Side-chain substitutions in a nanobody against an Actinomycetes site-specific recombinase

The surface covered by the nanobody consisted mainly of one helix of the target, a site-specific recombinase from Actinomycetes, and the loop leading from that helix into a strand. All structures and binding effects were computed rather than measured.

Target sequence: MTAPRRRKPVAPANTVVAYLRVSTDEQAVSGLGIEAQRETIAQYAVRKGLTVIGEHVDAGISAKSLTGRPGALAALEAVRTGQAAGLLVAKMDRLSRSVHDGAGLMDEARHAGWALHFADLDIDTSTPAGEMAANVIISASQYERRLISQRTRDALAAKRARGDRLGRPSKTPPEVTRRIVADRAAGMSMRVIAETLTAEGVPTVRGAAVWSISTVQSVLKSQDAARLAPTGAASA

Starting nanobody: QLQLVESGGGLVQAGGSMRLSCAASRNIIDYVMGWHRQAPGKQRELVAKIFWRFIYYADSVKGRFTISRDNTKNTVYLQMNSLKVEDTAVYYCAANEMWSPEEYWGQGTQVTVSS

In silico complex, binder last:
């Protein structure tokens, strides 16, 4: 059996570092978010017999990833190197932006042997109950991903059944679309089509006086144009 | 530097009661105050903690022990009721500031529960 990752100092099992985060808006409200988080953390730590040995704070940081949150990175470093036995946050959304991302951190904590605490959920990943809660959250996250995929497929199927266009809808009048399709089929370049429409004063969908090659191309690629394309049937 | 002095230990019969005191050398309102115990041949274990209105008890003492404090006397108490032989230990008062790893310890007081 290979030796575990125990070369790092082993902090006492009841030690934690706290992580707190407030947005720029929350910071503007005179410490409201920080003081509430400190009280929640203090209550949890005392109730669980934990010793908070450090505090890491990201204040006024709007970044959505860990690389933009130096306090979060420092708190994670403390548990990953064994300087503290656990990481304590008031709420999951202080540490991660989603249940899915939080589930990933819970899984890391279990496998690496440090404790992750979410005070609001009363979750401690180092306990049998917390391990079960983590497994439920991980499973719910996986189920949510599957459900989102199914709802997306169902919504697309419903749109097809109603005849709704998929992709970029065209607001170009059908007469103009037919003309562009017919002109292209007759061998006119997109540049000539755009110049002709501009010269005739045909307005674009946005009301512009000038047709560009890209605007003509967008109409030709539209689903409305695809429905009009010749299929090789004999002209009547 | 915070100094802690325990008192109130001694000998008591099983089923009896005892009150421990921990006098601090300075104001304790912002300290996490706690009682630990160490039985012969065993590791020191946390018994109870108090910080502001928040209290913790170890499962082995819930319903029997009560931690309290008097901030005007800078003193923390441990009221121990329904004592068992298994409660025999040296009891230590401990303190730390909430966001700091630095701990302060008393000298300990012996509690002996006879059957």
């Amino acid at each position: 059996m290979t030796a575990p990752r125990r070369r790092k100092p082993v902090a006492p099992a009841n030690t934690v570092v706290a992580y707190l985060r407030v947005s720029t808006d929350e910071q503007a409200v005179s410490g409201l978010g920080i003081e509430a988080q400190r009280e929640t953390i203090a209550q949890y730590a005392v109730r669980k017999g934990l010793t908070v040995i450090g505090e890491h704070v990201d204040a006024g940081i709007s970044a959505k990833s860990l690389t933009g949150r130096p306090g979060a990175l420092a708190a994670l470093e403390a548990v990953r190197t064994g300087q503290a036995a656990g990481l304590l946050v008031a709420k999951m959304d202080r540490l991660s932006r989603s249940v899915h991302d939080g589930a990933g951190l819970m899984d890391e904590a279990r496998h690496a042997g440090w404790a992750l605490h979410f005070a609001d959920l009363d979750i401690d990943t180092s306990t049998p109950a917390g391990e079960m809660a983590a497994n439920v959250i991980i499973s719910a996250s996986q189920y949510e991903r599957r459900l989102i995929s199914q709802r997306t497929r169902d919504a697309l199927a419903a749109k097809r059944a109603r005849g709704d266009r998929l992709g970029r809808p065209s607001k170009t009048p059908p007469e103009v679309t037919r003309r562009i399709v017919a002109d292209r089929a007759a061998g006119m370049s997109m540049r000539v089509i755009a110049e002709t429409l501009t010269a005739e004063g045909v307005p674009t969908v946005r009301g512009a006086a000038v047709w560009s090659i890209s605007t003509v191309q967008s109409v030709l690629k539209s689903q409305d144009a695809a429905r009009l394309a010749p299929t090789g049937a004999a002209s009547a | 530097q915070l100094q802690l002095v325990e008192s109130g230990g001694g000998l008591v019969q099983a089923g009896g009661s005892m009150r421990l005191s921990c006098a601090a050398s300075r104001n304790i309102i912002d300290y996490v105050m706690g009682w630990h115990r160490q039985a012969p041949g065993k590791q020191r274990e946390l018994v109870a903690k108090i910080f502001w209105r928040f209290i913790y008890y170890a499962d082995s003492v819930k319903g029997r022990f009560t931690i309290s404090r008097d901030n005007t006397k800078n003193t923390v108490y441990l009221q121990m009721n329904s004592l068992k032989v298994e409660d025999t230990a040296v009891y230590y008062c401990a303190a730390n500031e909430m966001w700091s790893p630095e701990e302060y310890w008393g000298q300990g007081t012996q509690v002996t529960v006879s059957s």

Residues were numbered sequentially along each chain, not by an antibody scheme. In the starting binder's CDR2, F51 and F54 lay against the target helix, R53 formed a salt bridge with target E39, Y56 covered target V46 to G49, and K49 hydrogen-bonded to target T51 and the backbone of L50. In CDR3, M98 touched target A42 and V52, W99 sat among target A18, R38, I41, V52 and E55, and P101 rested on target I53. Each trial altered the best binder so far, called the reference, and was compared with it.

Trial 1 combined Y to N at position 56, N to S at position 96 and S to N at position 100, and computed binding went down sharply. No reliable bound arrangement was found. Binder N96 and S100 had only grazed the target loop, so the loss of the broad Y56 contact was the likeliest cause, though it was not isolated.

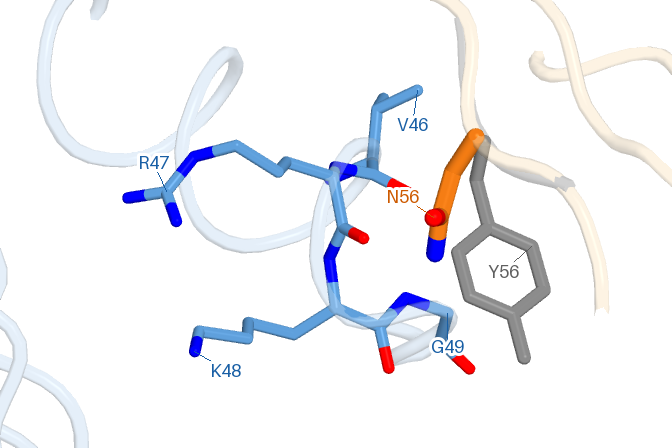
Y to N at position 56, overlaid on the reference pose, with the old side chain gray, the new one orange and target V46 to G49 blue. Only one of the repeated predictions is pictured each time, with dashes for its possible hydrogen bonds; the text counts only contacts that most of the models share.

In trial 2, Y to F at position 56 and M to W at position 98 gave a variant predicted to bind far more weakly. It could not be placed with confidence. Either the missing hydroxyl or the bulk of tryptophan against target A42 and V52 could have been responsible.

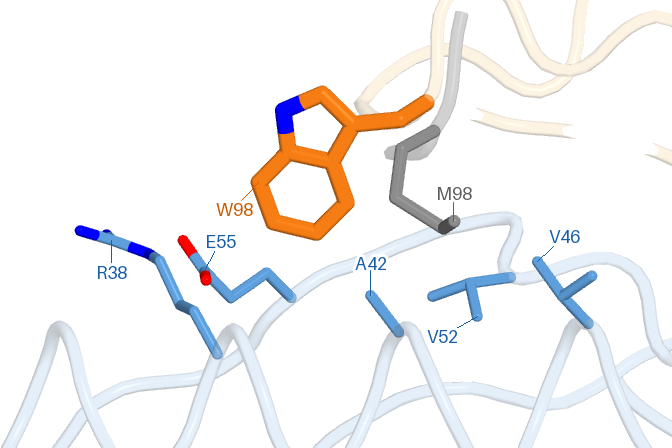
M to W at position 98, overlaid on the reference pose near target A42, V46 and V52.

Trial 3 changed W to K at position 52. Computed binding went up, and the variant became the reference. Neither side chain held a steady target contact, although binder W99 gained a backbone hydrogen bond with target V52. The contacts at position 52 did not explain the gain.

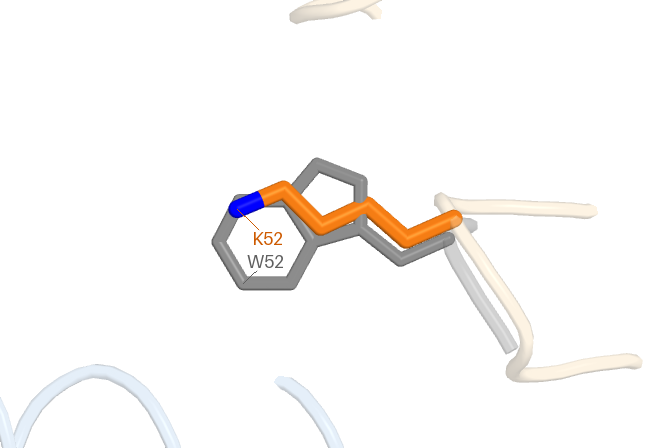
W to K at position 52, with no target residue near enough to draw.

With P to L at position 101, trial 4 sent computed binding steeply down. The proline had rested on target I53, whereas the leucine variant had no dependable pose. Proline restricts the backbone and may have helped hold CDR3 in shape.

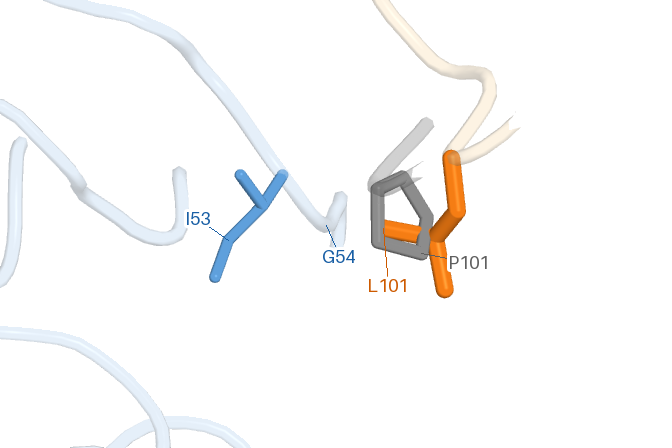
P to L at position 101, beside target I53 and G54.

Trial 5, W to N at position 99, was predicted to bind much more weakly, and its placement became uncertain. A small polar amide probably could not replace a ring lying against the hydrophobic target residues A18, I41 and V52.

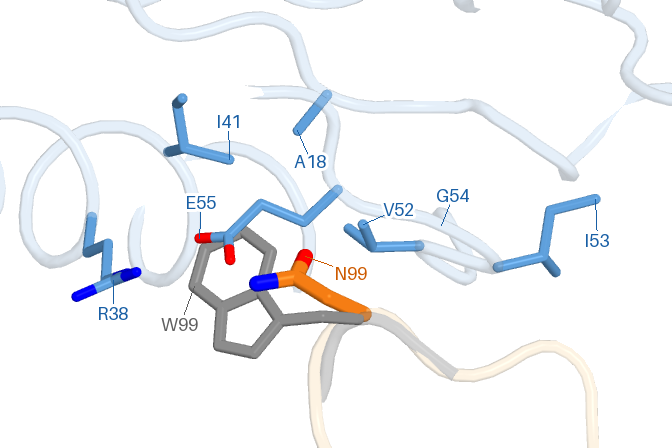
W to N at position 99, overlaid on the reference pose among target A18, R38, I41, V52 and E55.

Trial 6, W to F at position 99, was predicted to bind more tightly and became the reference. Phenylalanine kept the same target neighbours and the backbone bond to V52. The smaller, wholly nonpolar ring may have fitted better, though the unchanged contacts could not confirm this.

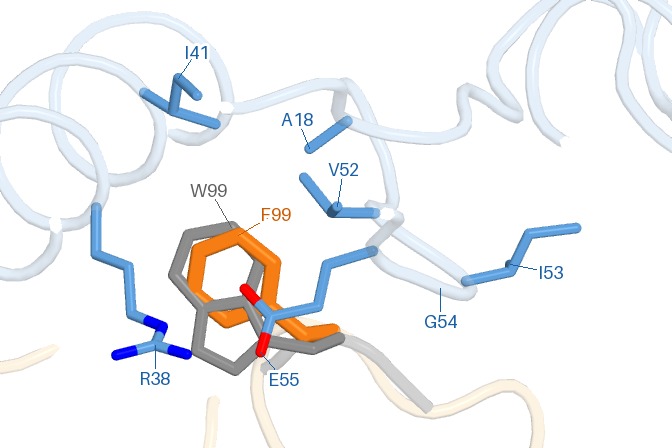
W to F at position 99, among target A18, R38, I41, V52 and E55.

Trial 7 paired Y to N at position 56 with M to A at position 98. Computed binding fell a long way, and no trustworthy complex emerged. Both side chains became shorter, presumably giving up packing on target K48 and G49 and on A42 and V52, respectively.

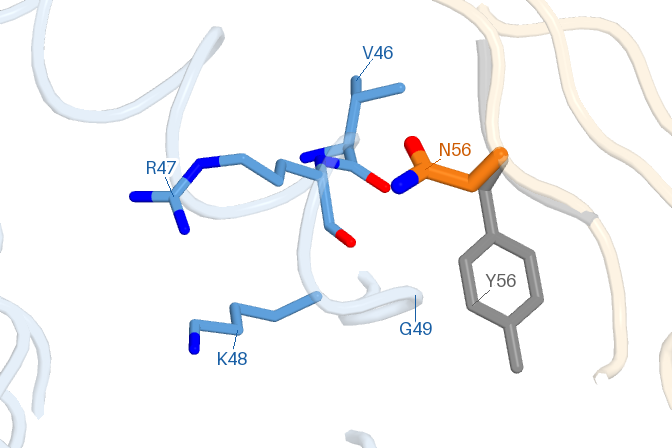
Y to N at position 56, overlaid on the reference pose beside target V46 to G49.

In trial 8, F to Y at position 54 and M to F at position 98 lowered computed binding greatly. Y54 added a hydrogen bond to target E39, and F98 extended its packing to target I41 and A45, but binder F99 and S100 both lost their backbone bonds to target V52. The rigid ring at position 98 may have pushed CDR3 off the loop.

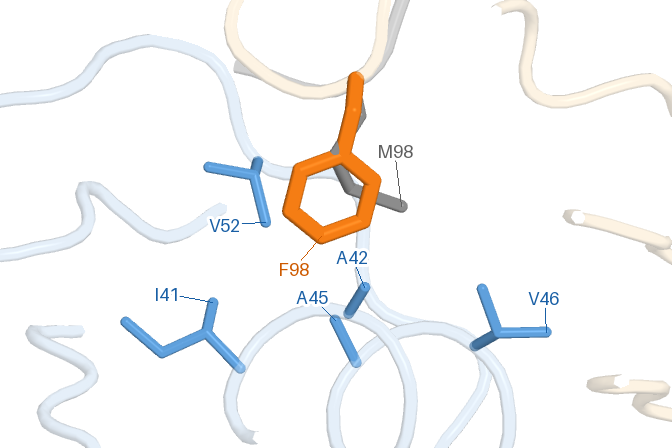
M to F at position 98, near target I41, A42, A45 and V52.

After Y to I at position 56 in trial 9, the nanobody was predicted to bind far more weakly and lacked a reliable pose. This single substitution suggested that a branched aliphatic side chain could not stand in for the flat ring over target K48 and G49.

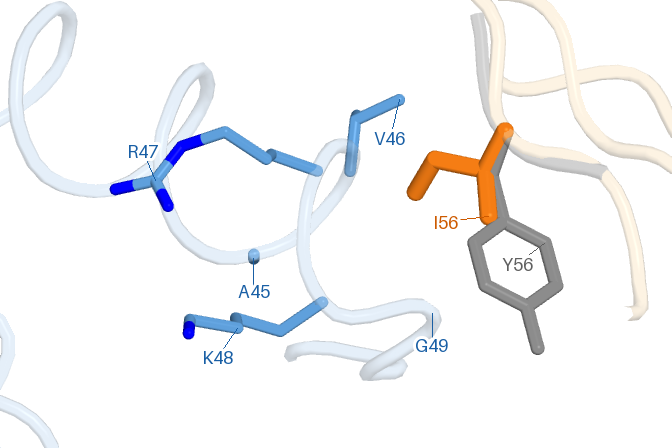
Y to I at position 56, overlaid on the reference pose beside target A45 to G49.

Trial 10 introduced K to L at position 49, F to Y at position 54 and I to W at position 55. Computed binding dropped heavily, leaving no credible placement. Leucine could not make the lysine's hydrogen bonds to target L50 and T51, a plausible cause, although added bulk at position 55, which had only brushed target V46, may also have mattered.

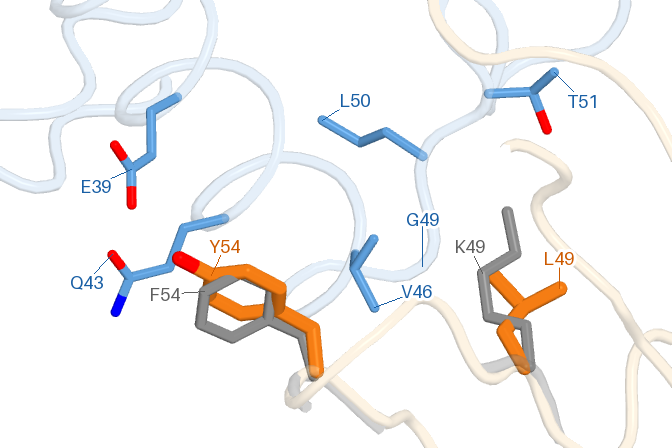
F to Y at position 54 and K to L at position 49, overlaid on the reference pose near target E39, V46, L50 and T51.

Trial 11 changed F to H at position 99, and computed binding went far down. No well-defined complex remained. Histidine is aromatic but smaller and more polar, and probably suited the patch around target I41 and V52 poorly.

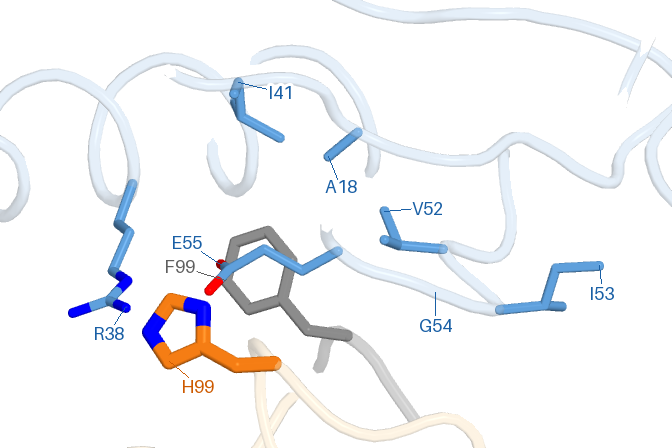
F to H at position 99, among target A18, R38, I41, V52 and E55.

Trial 12 changed F to Y at both positions 51 and 54. The variant was predicted to bind more tightly and became the reference. Y51 stayed on target A42 and V46, while Y54 hydrogen-bonded to target E39 and binder K52 gained a salt bridge to the same carboxylate. These polar contacts may have supplied the gain. Because Y54 was accommodated here, F98 became the stronger suspect in trial 8.

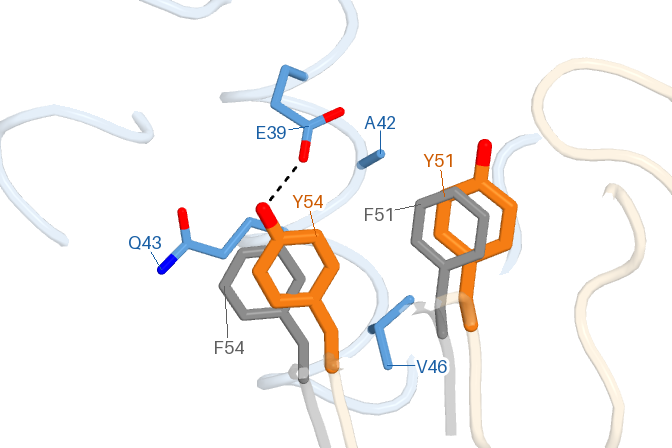
F to Y at positions 51 and 54, against target E39, A42, Q43 and V46.

Trial 13 combined I to T at position 29, E to K at position 97 and S to T at position 100. Computed binding rose, and all three were carried forward. Position 29 still had no steady target contact, K97 lightly touched target V52, and T100 preserved the backbone bond to that residue. The contacts offered no clear explanation.

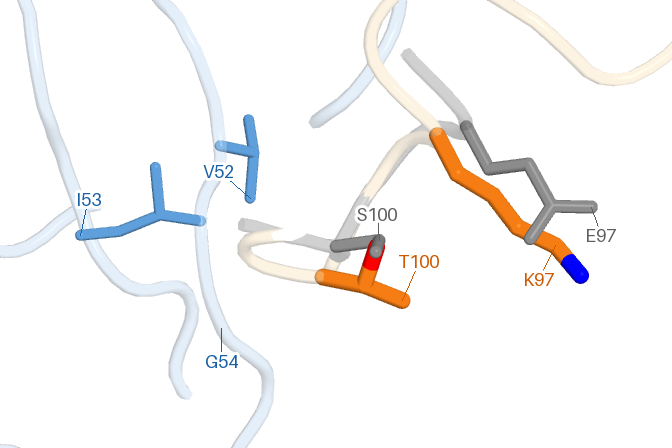
S to T at position 100 and E to K at position 97, near target V52 to G54.

In trial 14, T to I at position 29 left computed binding about the same, so the reference kept threonine. Neither residue engaged the target steadily, and a salt bridge gained between binder R53 and target E39 brought no evident benefit.

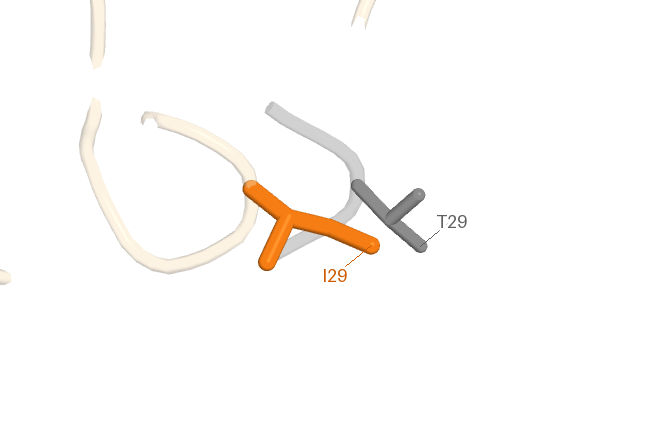
T to I at position 29, with no target residue near enough to draw.

Trial 15, with K to H at position 52, Y to R at position 54 and P to N at position 101, was predicted to bind more weakly. The salt bridge and hydrogen bond to target E39 both disappeared. New hydrogen bonds from R54 to target Q43, and between the backbones of N101 and target I53, apparently did not compensate.

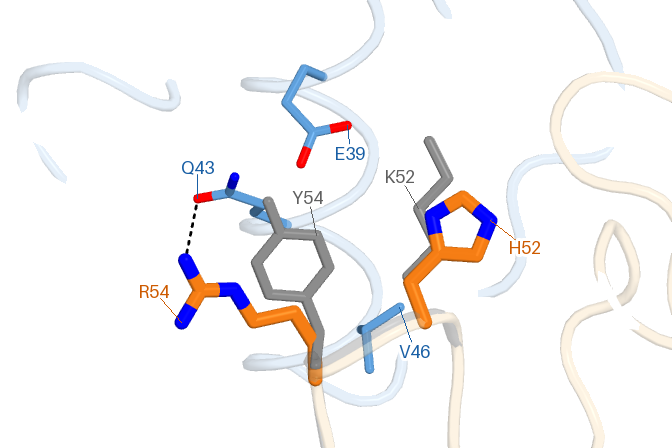
Y to R at position 54 and K to H at position 52, near target E39, Q43 and V46.

Trial 16 made K to R at position 52, F to Y at position 99 and T to S at position 100, and computed binding went down. All three positions retained their contacts, and Y99 added a hydrogen bond to the backbone of target R38. Placing a hydroxyl in a largely nonpolar site may have cost more than that bond returned, but this substitution was not tested alone.

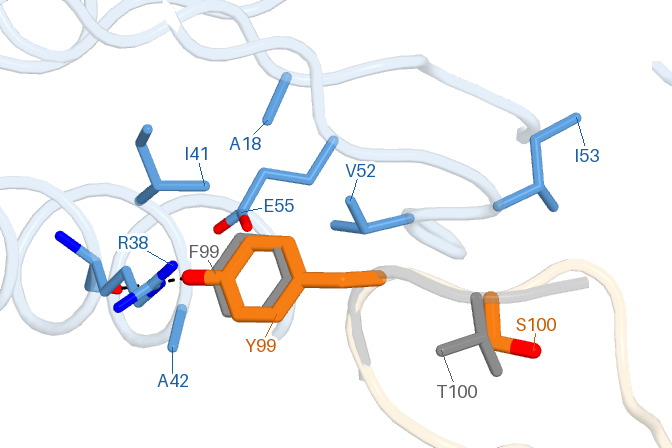
F to Y at position 99 and T to S at position 100, near target R38, I41, V52 and I53.

Trial 17 changed T to S at position 100, with essentially no change in computed binding, and the reference stood. The bond to target V52 persisted, as expected for a backbone contact. This pointed to R52 or Y99 for the loss in trial 16 and, together with trial 14, indirectly to K97 for the gain in trial 13.

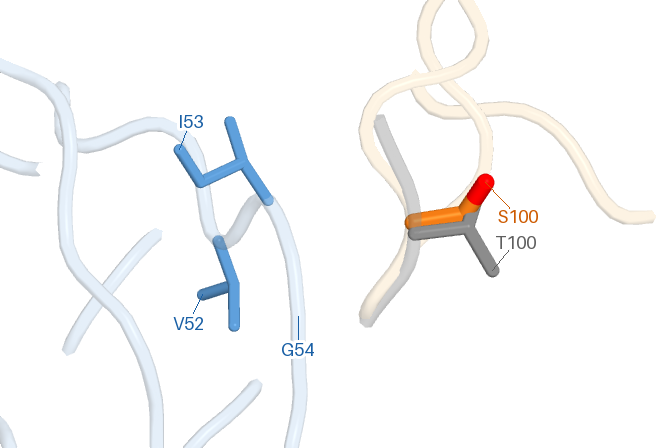
T to S at position 100, beside target V52 to G54.

The best design was that of trial 13, predicted to bind far more tightly than the start, with a confidently modelled interface. It differed from the start by T29, Y51, K52, Y54, K97, F99 and T100.

Final nanobody: QLQLVESGGGLVQAGGSMRLSCAASRNITDYVMGWHRQAPGKQRELVAKIYKRYIYYADSVKGRFTISRDNTKNTVYLQMNSLKVEDTAVYYCAANKMFTPEEYWGQGTQVTVSS

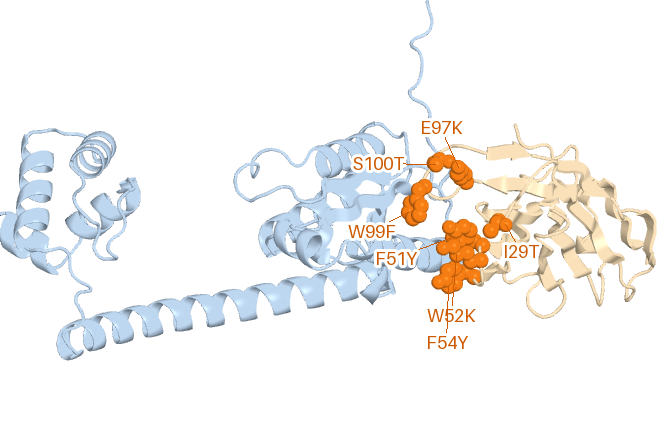
The final complex, with the target pale blue, the binder pale orange and the side chains that differ from the start as orange spheres.

Overall, the predictions favored a CDR3 with a nonpolar aromatic ring at position 99, best phenylalanine, against target A18, I41 and V52. They also favored flexible methionine at 98, proline at 101 and intact backbone bonds from 99 and 100 to target V52. In CDR2, they favored lysine at 49 to hydrogen-bond with target L50 and T51, tyrosine at 56 over the helix end, aromatic rings at 51 and 54 along the helix, and a hydroxyl at 54 with a positive charge at 52 to meet target E39. Binder positions 29 and 100 tolerated the swaps tested alone. The changes to avoid were small or polar residues at 99, loss of the ring at 56 and leucine at 101. On the weaker evidence of combined substitutions, the predictions also disfavored resizing M98, replacing K49 or giving up the contacts with target E39.